Target, the UPF0102 protein E6F96_00960 from Actinomycetota: MRAETGPAEKDHAPGRDPRRELGRLGETLAAAHLQRLGFEVLARNVRTRHGEIDMIAFDGHTLVFAEIKTRRAPMRQREIRPDQEPLHGLRASQRARLRRLAAAWLSERPAGLPFARAVRFDALGVVVDQSGALRRLQHVEQAW

Starting nanobody: EVQLVESGGGLVQAGGSLRLSCVASGITLGDYMLAWYRQPPGNERDWVATIFRSNTYYADSVKGRFTVSRDNAKNTLYLQMNSLEPEDTATYYCWDFAHNIWGQGTLVTVSS

Predicted structure:
Amino acid sequence: MRAETGPAEKDHAPGRDPRRELGRLGETLAAAHLQRLGFEVLARNVRTRHGEIDMIAFDGHTLVFAEIKTRRAPMRQREIRPDQEPLHGLRASQRARLRRLAAAWLSERPAGLPFARAVRFDALGVVVDQSGALRRLQHVEQAW
Amino acid sequence: EVQLVESGGGLVQAGGSLRLSCVASGITLGDYMLAWYRQPPGNERDWVATIFRSNTYYADSVKGRFTVSRDNAKNTLYLQMNSLEPEDTATYYCWDFAHNIWGQGTLVTVSS
């Protein structure tokens, strides 16, 4: 049986790359989650000279730099195995990278953010089903 | 796409008051984060005040004298400046935190 998904590279599909579309959906769901917690999303997909920051949010006290990992739930599987969780491979080495990205972003602002009392680095893992509906969201505050 | 336009600057005697306005376009001010900065002649820009939702924040040098506020119906941010001192002389700028966009500035001169 040939793959009905077409070429594995998916370079001809109408609309957008499925992985990019999945990531964008996950970021939208993560933003909604942060907003329900009282954060304003200040920026998304911010480029710096050292790479990209997924999301920057603020609640009036804490400035949060967030990394968002999104997965689609396996078809016909009710449970998400631990190795399938979006944050499964979260490593301490990623802390240094995110901190450098945040420092670069802040250095482009005049006088920094003197009104923010704290800076925090969070991870959000998002699992959606085949229809794009949210199935699970894991939010690890101060993951790094 | 976001544009900020300041107004209300001018010459004022020490001890006097002045209200600056910043009209935003391309956004609705509700929960949008904006700040006031000022640049004294020959110096760098200094942070003055920030508003985020209903929260306000002030530099120590202006606490108790300046008040930042907004009127969402007019899509306008205000800076009320009281008990002005010659050291408050500067060009005042409205600044959009998220996009790093400045207005054109409005000059405030405080004479002794």
């Amino acid at each position: 049986m040939r793959a009905e998904t077409g070429p594995a590279e998916k370079d001809h599909a109408p609309g957008r790359d499925p992985r990019r579309e999945l990531g964008r959906l996950g970021e939208t769901l993560a933003a909604a989650h942060l907003q329900r917690l009282g954060f304003e999303v200040l920026a998304r997909n911010v480029r710096t000279r050292h790479g990209e920051i997924d999301m920057i949010a603020f609640d009036g006290h804490t400035l949060v730099f967030a990394e968002i990992k999104t997965r689609r739930a396996p078809m016909r599987q009710r449970e998400i195995r631990p190795d399938q969780e979006p944050l499964h491979g979260l490593r301490a080495s990623q802390r240094a990278r995110l901190r450098r990205l945040a420092a670069a972003w802040l250095s482009e602002r005049p006088a920094g953010l003197p009104f923010a009392r704290a800076v925090r680095f969070d991870a959000l893992g998002v699992v959606v089903d085949q229809s794009g509906a949210l199935r699970r969201l894991q939010h690890v505050e101060q993951a790094w | 796409e976001v544009q900020l336009v300041e107004s209300g600057g001018g010459l004022v005697q020490a001890g006097g008051s002045l209200r600056l306005s910043c009209v935003a376009s391309g956004i609705t001010l509700g929960d949008y984060m904006l700040a006031w900065y000022r640049q004294p002649p020959g110096n760098e820009r200094d942070w003055v005040a920030t508003i985020f939702r209903s929260n306000t924040y002030y530099a120590d040098s202006v606490k108790g004298r300046f008040t930042v506020s907004r009127d969402n119906a007019k899509n306008t941010l205000y800076l009320q400046m009281n008990s002005l001192e010659p050291e408050d002389t500067a060009t005042y700028y409205c600044w959009d935190f998220a996009h790093n966009i400045w207005g054109q500035g409005t000059l405030v001169t405080v004479s002794s």

The site centres on a hydrophobic patch formed by the target's strand residues L42 and F58, helix residue W105, and loop residues L113 and F115. Acidic E40 lies on one side, and R109 and P110 on the other. Both chains are numbered sequentially, so nanobody positions follow no antibody scheme.

Every structure and outcome here comes from a prediction model, with nothing measured in an assay. Each candidate carries one binder mutation and is compared with the incumbent, the best design so far.

## Candidate 1: N100Q

Q: The binder's N100, in CDR3, only grazes the target's E108, R109 and P110. What does lengthening it to glutamine do?

A: The mutation is predicted to destabilize the complex, and no reliable pose emerges. Such light contacts do not explain the loss, though asparagine may help shape the loop.

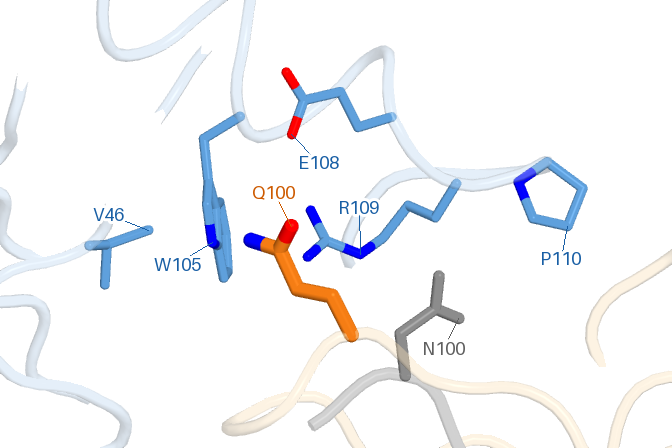
N100Q near target E108, R109 and P110, with the old side chain gray, the new one orange and target residues blue. Dashes in these pictures mark polar contacts in a single prediction; the description keeps to bonds found in a majority of the models.

## Candidate 2: F97K

Q: In CDR3, the binder's F97 rests against the target's L42, W105 and L113. How does lysine fare there?

A: The modelled interface deteriorates, leaving the binder's placement uncertain. Burying a charge among these nonpolar side chains is probably costly.

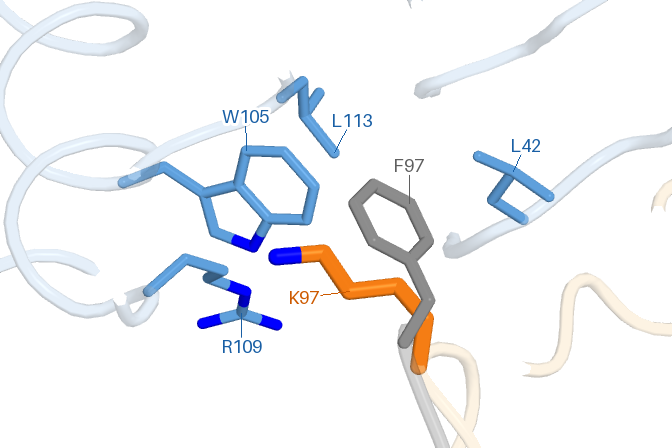
F97K laid onto the earlier design's pose, with target L42, W105, R109 and L113.

## Candidate 3: R53D

Q: The binder's R53, in CDR2, forms a salt bridge with target E40 and hydrogen bonds to the backbone of G38 and F39. What follows from reversing its charge?

A: R53D is expected to be a weaker binder, and the model cannot place it confidently. Aspartate cannot donate those hydrogen bonds and would likely repel E40.

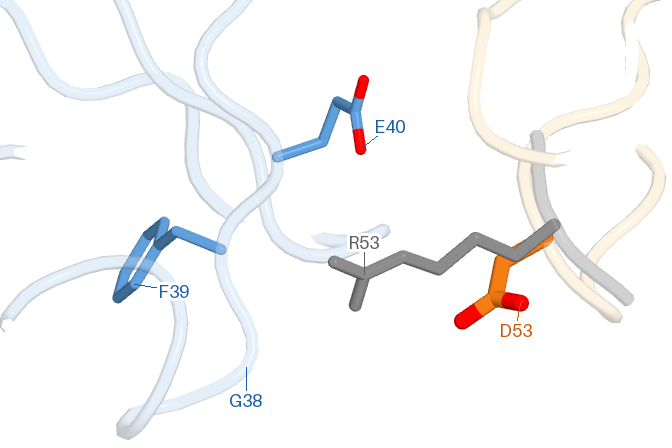
R53D superimposed on the earlier design's pose, beside target G38, F39 and E40.

## Candidate 4: N100F

Q: Binder N100 brushes target E108, R109 and P110. What if it becomes a phenylalanine?

A: The calculation disfavors this candidate and finds no dependable pose. Both a longer amide and an aromatic ring lose here, hinting that asparagine's small size or backbone preferences matter.

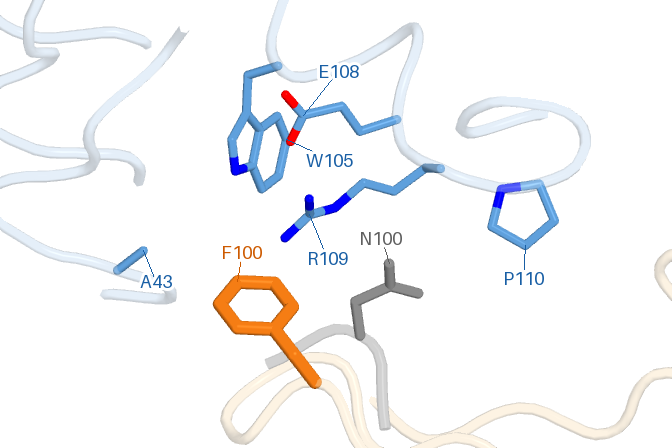
N100F laid onto the earlier design's pose, near target W105, E108, R109 and P110.

## Candidate 5: M33W

Q: The binder's M33, in CDR1, lies against target L42, F58 and F115. What does tryptophan do in its place?

A: It is predicted to destabilize the complex, with no trustworthy binding mode. The rigid indole may be too bulky for the space that flexible methionine occupies.

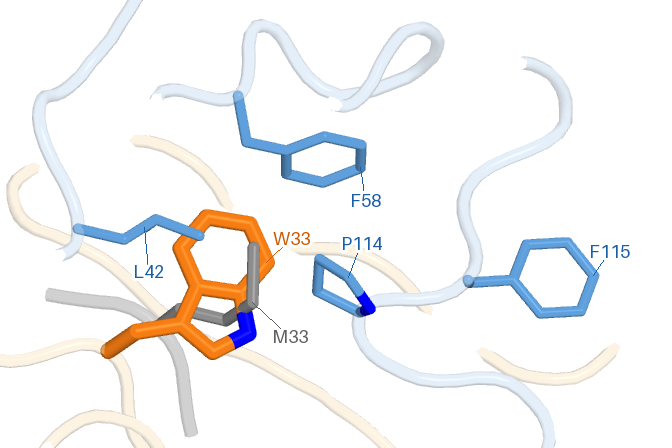
M33W with target L42, F58, P114 and F115.

## Candidate 6: R53V

Q: Binder R53 pairs with target E40 and bonds to the G38 and F39 backbone. How does uncharged valine compare?

A: The modelled interface deteriorates, and the pose is unresolved. Valine brings no charge repulsion, so losing arginine's reach and polar bonds is the likely problem shared with R53D.

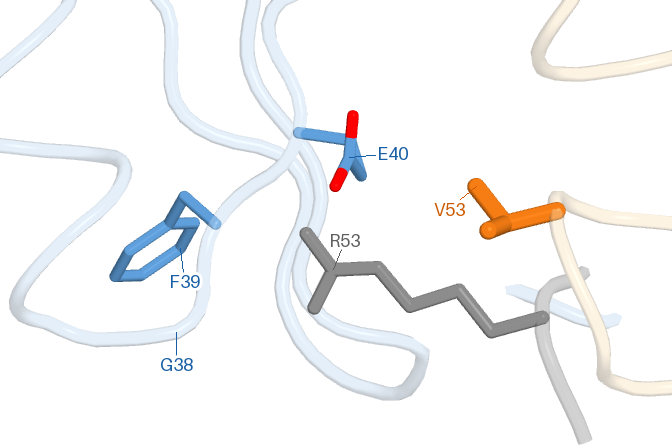
R53V beside target G38, F39 and E40.

## Candidate 7: F97T

Q: Threonine is small, branched and uncharged. What happens when it replaces binder F97 against target L42, W105 and L113?

A: A weaker binder is expected, and no convincing pose appears. Threonine probably leaves much of the ring's space empty, so charge is not the only concern here.

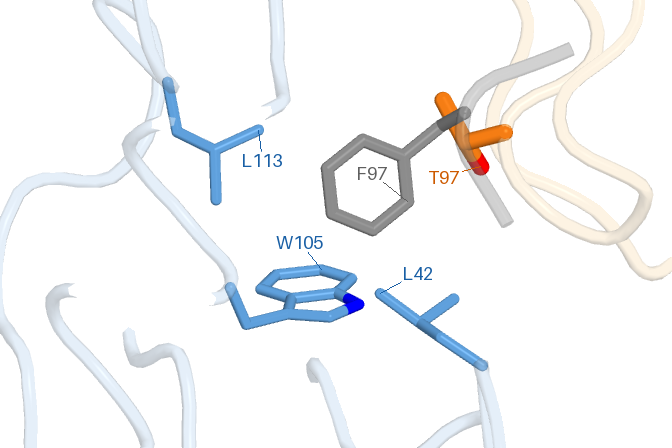
F97T overlaid on the earlier design's pose, with target L42, W105 and L113.

## Candidate 8: F97S

Q: What does serine make of binder F97's place among target L42, W105 and L113?

A: F97S is disfavored by the calculation, which settles on no clear arrangement. Like threonine, serine presumably offers too little nonpolar surface to cover this patch.

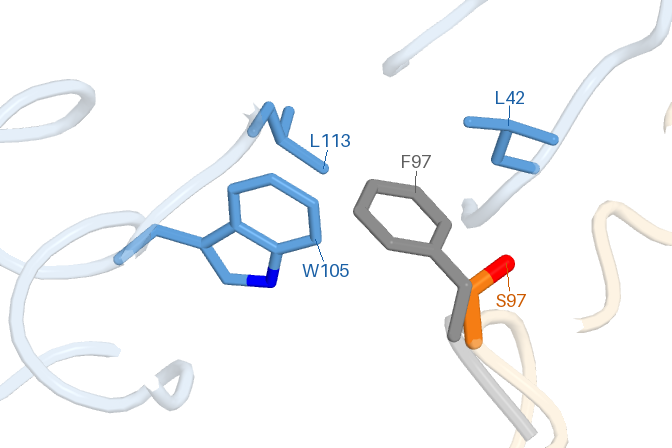
F97S set onto the earlier design's pose, with target L42, W105 and L113.

## Candidate 9: T50Q

Q: The binder's T50, in CDR2, touches target F115. What is the effect of glutamine?

A: The prediction is a less stable complex, without a well-defined pose. A longer, more polar side chain may fit poorly against the F115 ring.

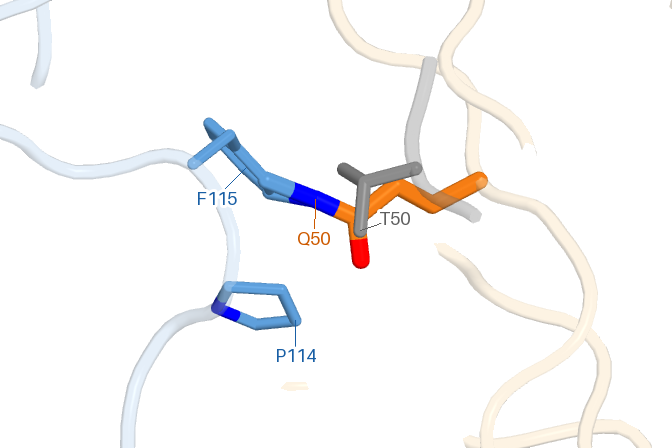
T50Q next to target P114 and F115.

## Candidate 10: F97W

Q: Tryptophan keeps an aromatic ring where binder F97 meets target L42, W105 and L113. How does it fare?

A: The modelled interface deteriorates, and the docking is uncertain. With smaller, charged and larger replacements all losing, the patch seems to suit phenylalanine's particular size and shape.

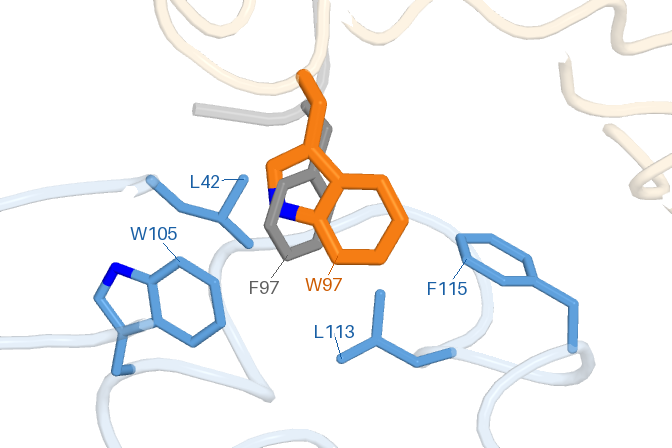
F97W among target L42, W105, L113 and F115.

## Candidate 11: F52I

Q: In CDR2, the binder's F52 lies across target E40, F58, D59 and G60. What changes with isoleucine?

A: F52I is expected to bind more weakly and yields no secure pose. A flat ring probably covers this strand and loop surface better than a shorter, branched side chain.

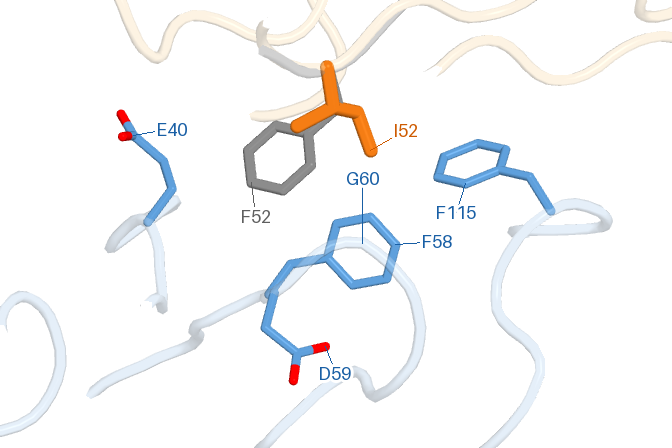
F52I laid onto the earlier design's pose, with target E40, F58, D59, G60 and F115.

## Candidate 12: M33I

Q: Binder M33 contacts target L42, F58 and F115. What does isoleucine do here?

A: It is predicted to stabilize the complex, and M33I becomes the incumbent. I33 touches the same residues, while binder A98 loses its packing against target L42, so the contacts alone do not explain the gain. Compact, less flexible isoleucine may fill the space at a lower entropic cost than methionine, without tryptophan's bulk.

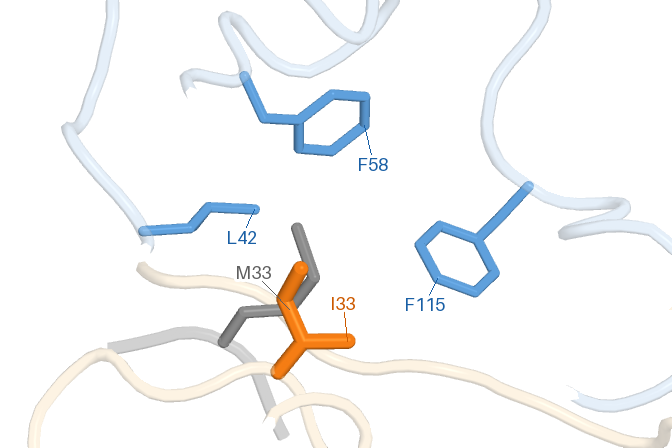
M33I against target L42, F58 and F115.

## Candidate 13: L34M

Q: The binder's L34, in CDR1, has no consistent contact with the target. What does methionine do on the M33I background?

A: The modelled interface is essentially unchanged, so the incumbent keeps L34. M34 makes no lasting contact either, and this position probably points into the nanobody's core.

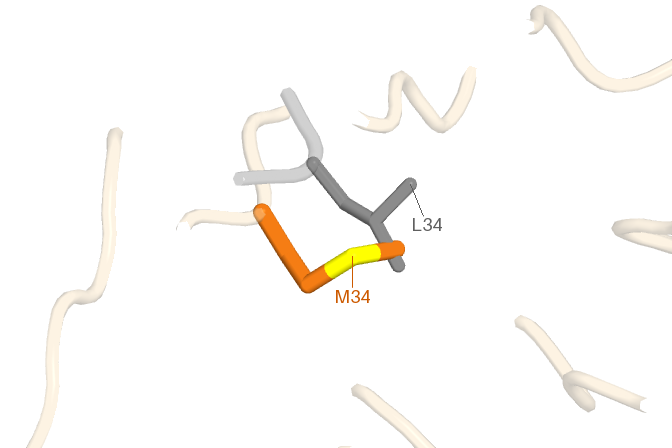
L34M, with no target residue close enough to be drawn.

## Candidate 14: D31R

Q: The binder's D31, in CDR1, sits near target E40, which is also negative. What happens when arginine replaces it in the incumbent?

A: The calculation strongly favors D31R, which joins M33I in the new incumbent. R31 leans against E40, and binder F97 gains a contact with target L106. R31 forms no modelled salt bridge, so the likely benefit is relief of repulsion, along with added packing and a better charge match.

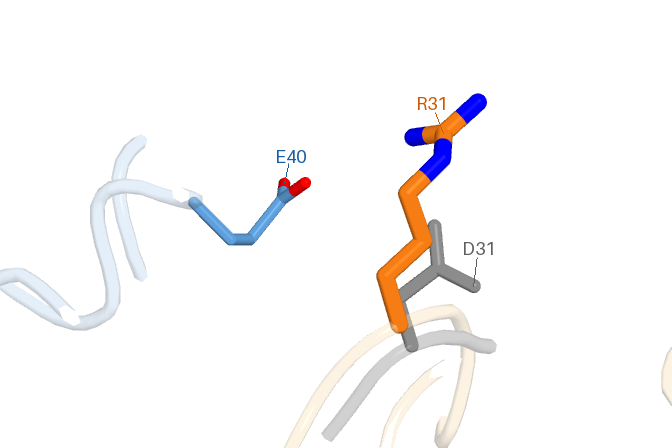
D31R beside target E40.

## Candidate 15: I33F

Q: The incumbent's I33 nestles against target L42, F58 and F115. How does phenylalanine compare?

A: I33F is expected to be a much weaker binder, and the incumbent stands. F33 keeps the same partners and binder W47 gains contact with target F115, but binder F97 loses target L106. The ring may nudge the binder out of its close fit, consistent with tryptophan's poor result here.

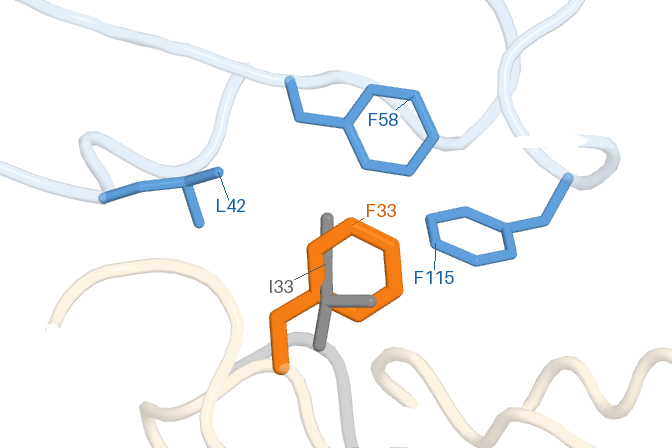
I33F against target L42, F58 and F115.

## The resulting design

The best design overall carries M33I and D31R. It is predicted to be a far stronger binder than the start, although confidence in its modelled interface is only moderate.

Final nanobody: EVQLVESGGGLVQAGGSLRLSCVASGITLGRYILAWYRQPPGNERDWVATIFRSNTYYADSVKGRFTVSRDNAKNTLYLQMNSLEPEDTATYYCWDFAHNIWGQGTLVTVSS

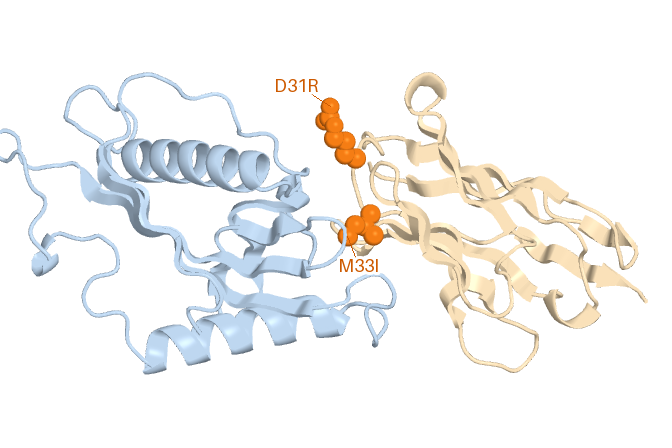
The whole final complex, with the target pale blue, the binder pale orange and the D31R and M33I side chains as orange spheres.

## What the target wants

The predictions favor closely fitted nonpolar side chains over the central patch. Binder F97 anchors it, reaching target L42, L63, W105, L106, R109, L113 and F115 in the final model. Binder position 33 does best with compact, aliphatic isoleucine against target L42, F58 and F115. Flanking these, the calculation prefers the binder's F52 ring by target F58 and its small T50 against target F115.

Around target E40, the predictions favor arginine at binder positions 31 and 53, with R53 supplying the salt bridge and backbone hydrogen bonds. At the other edge they favor keeping binder N100, which in the final model hydrogen bonds to the target's E108 backbone. The binder's Y32, Y37, W47, Y57, W95, A98 and W102 also make contact, but their preferences are untested.

The calculations argue against acidic residues near target E40, aromatic rings at binder position 33, longer side chains at 50 or 100, and trading the phenylalanine at 52 or 97 for any of the alternatives tried.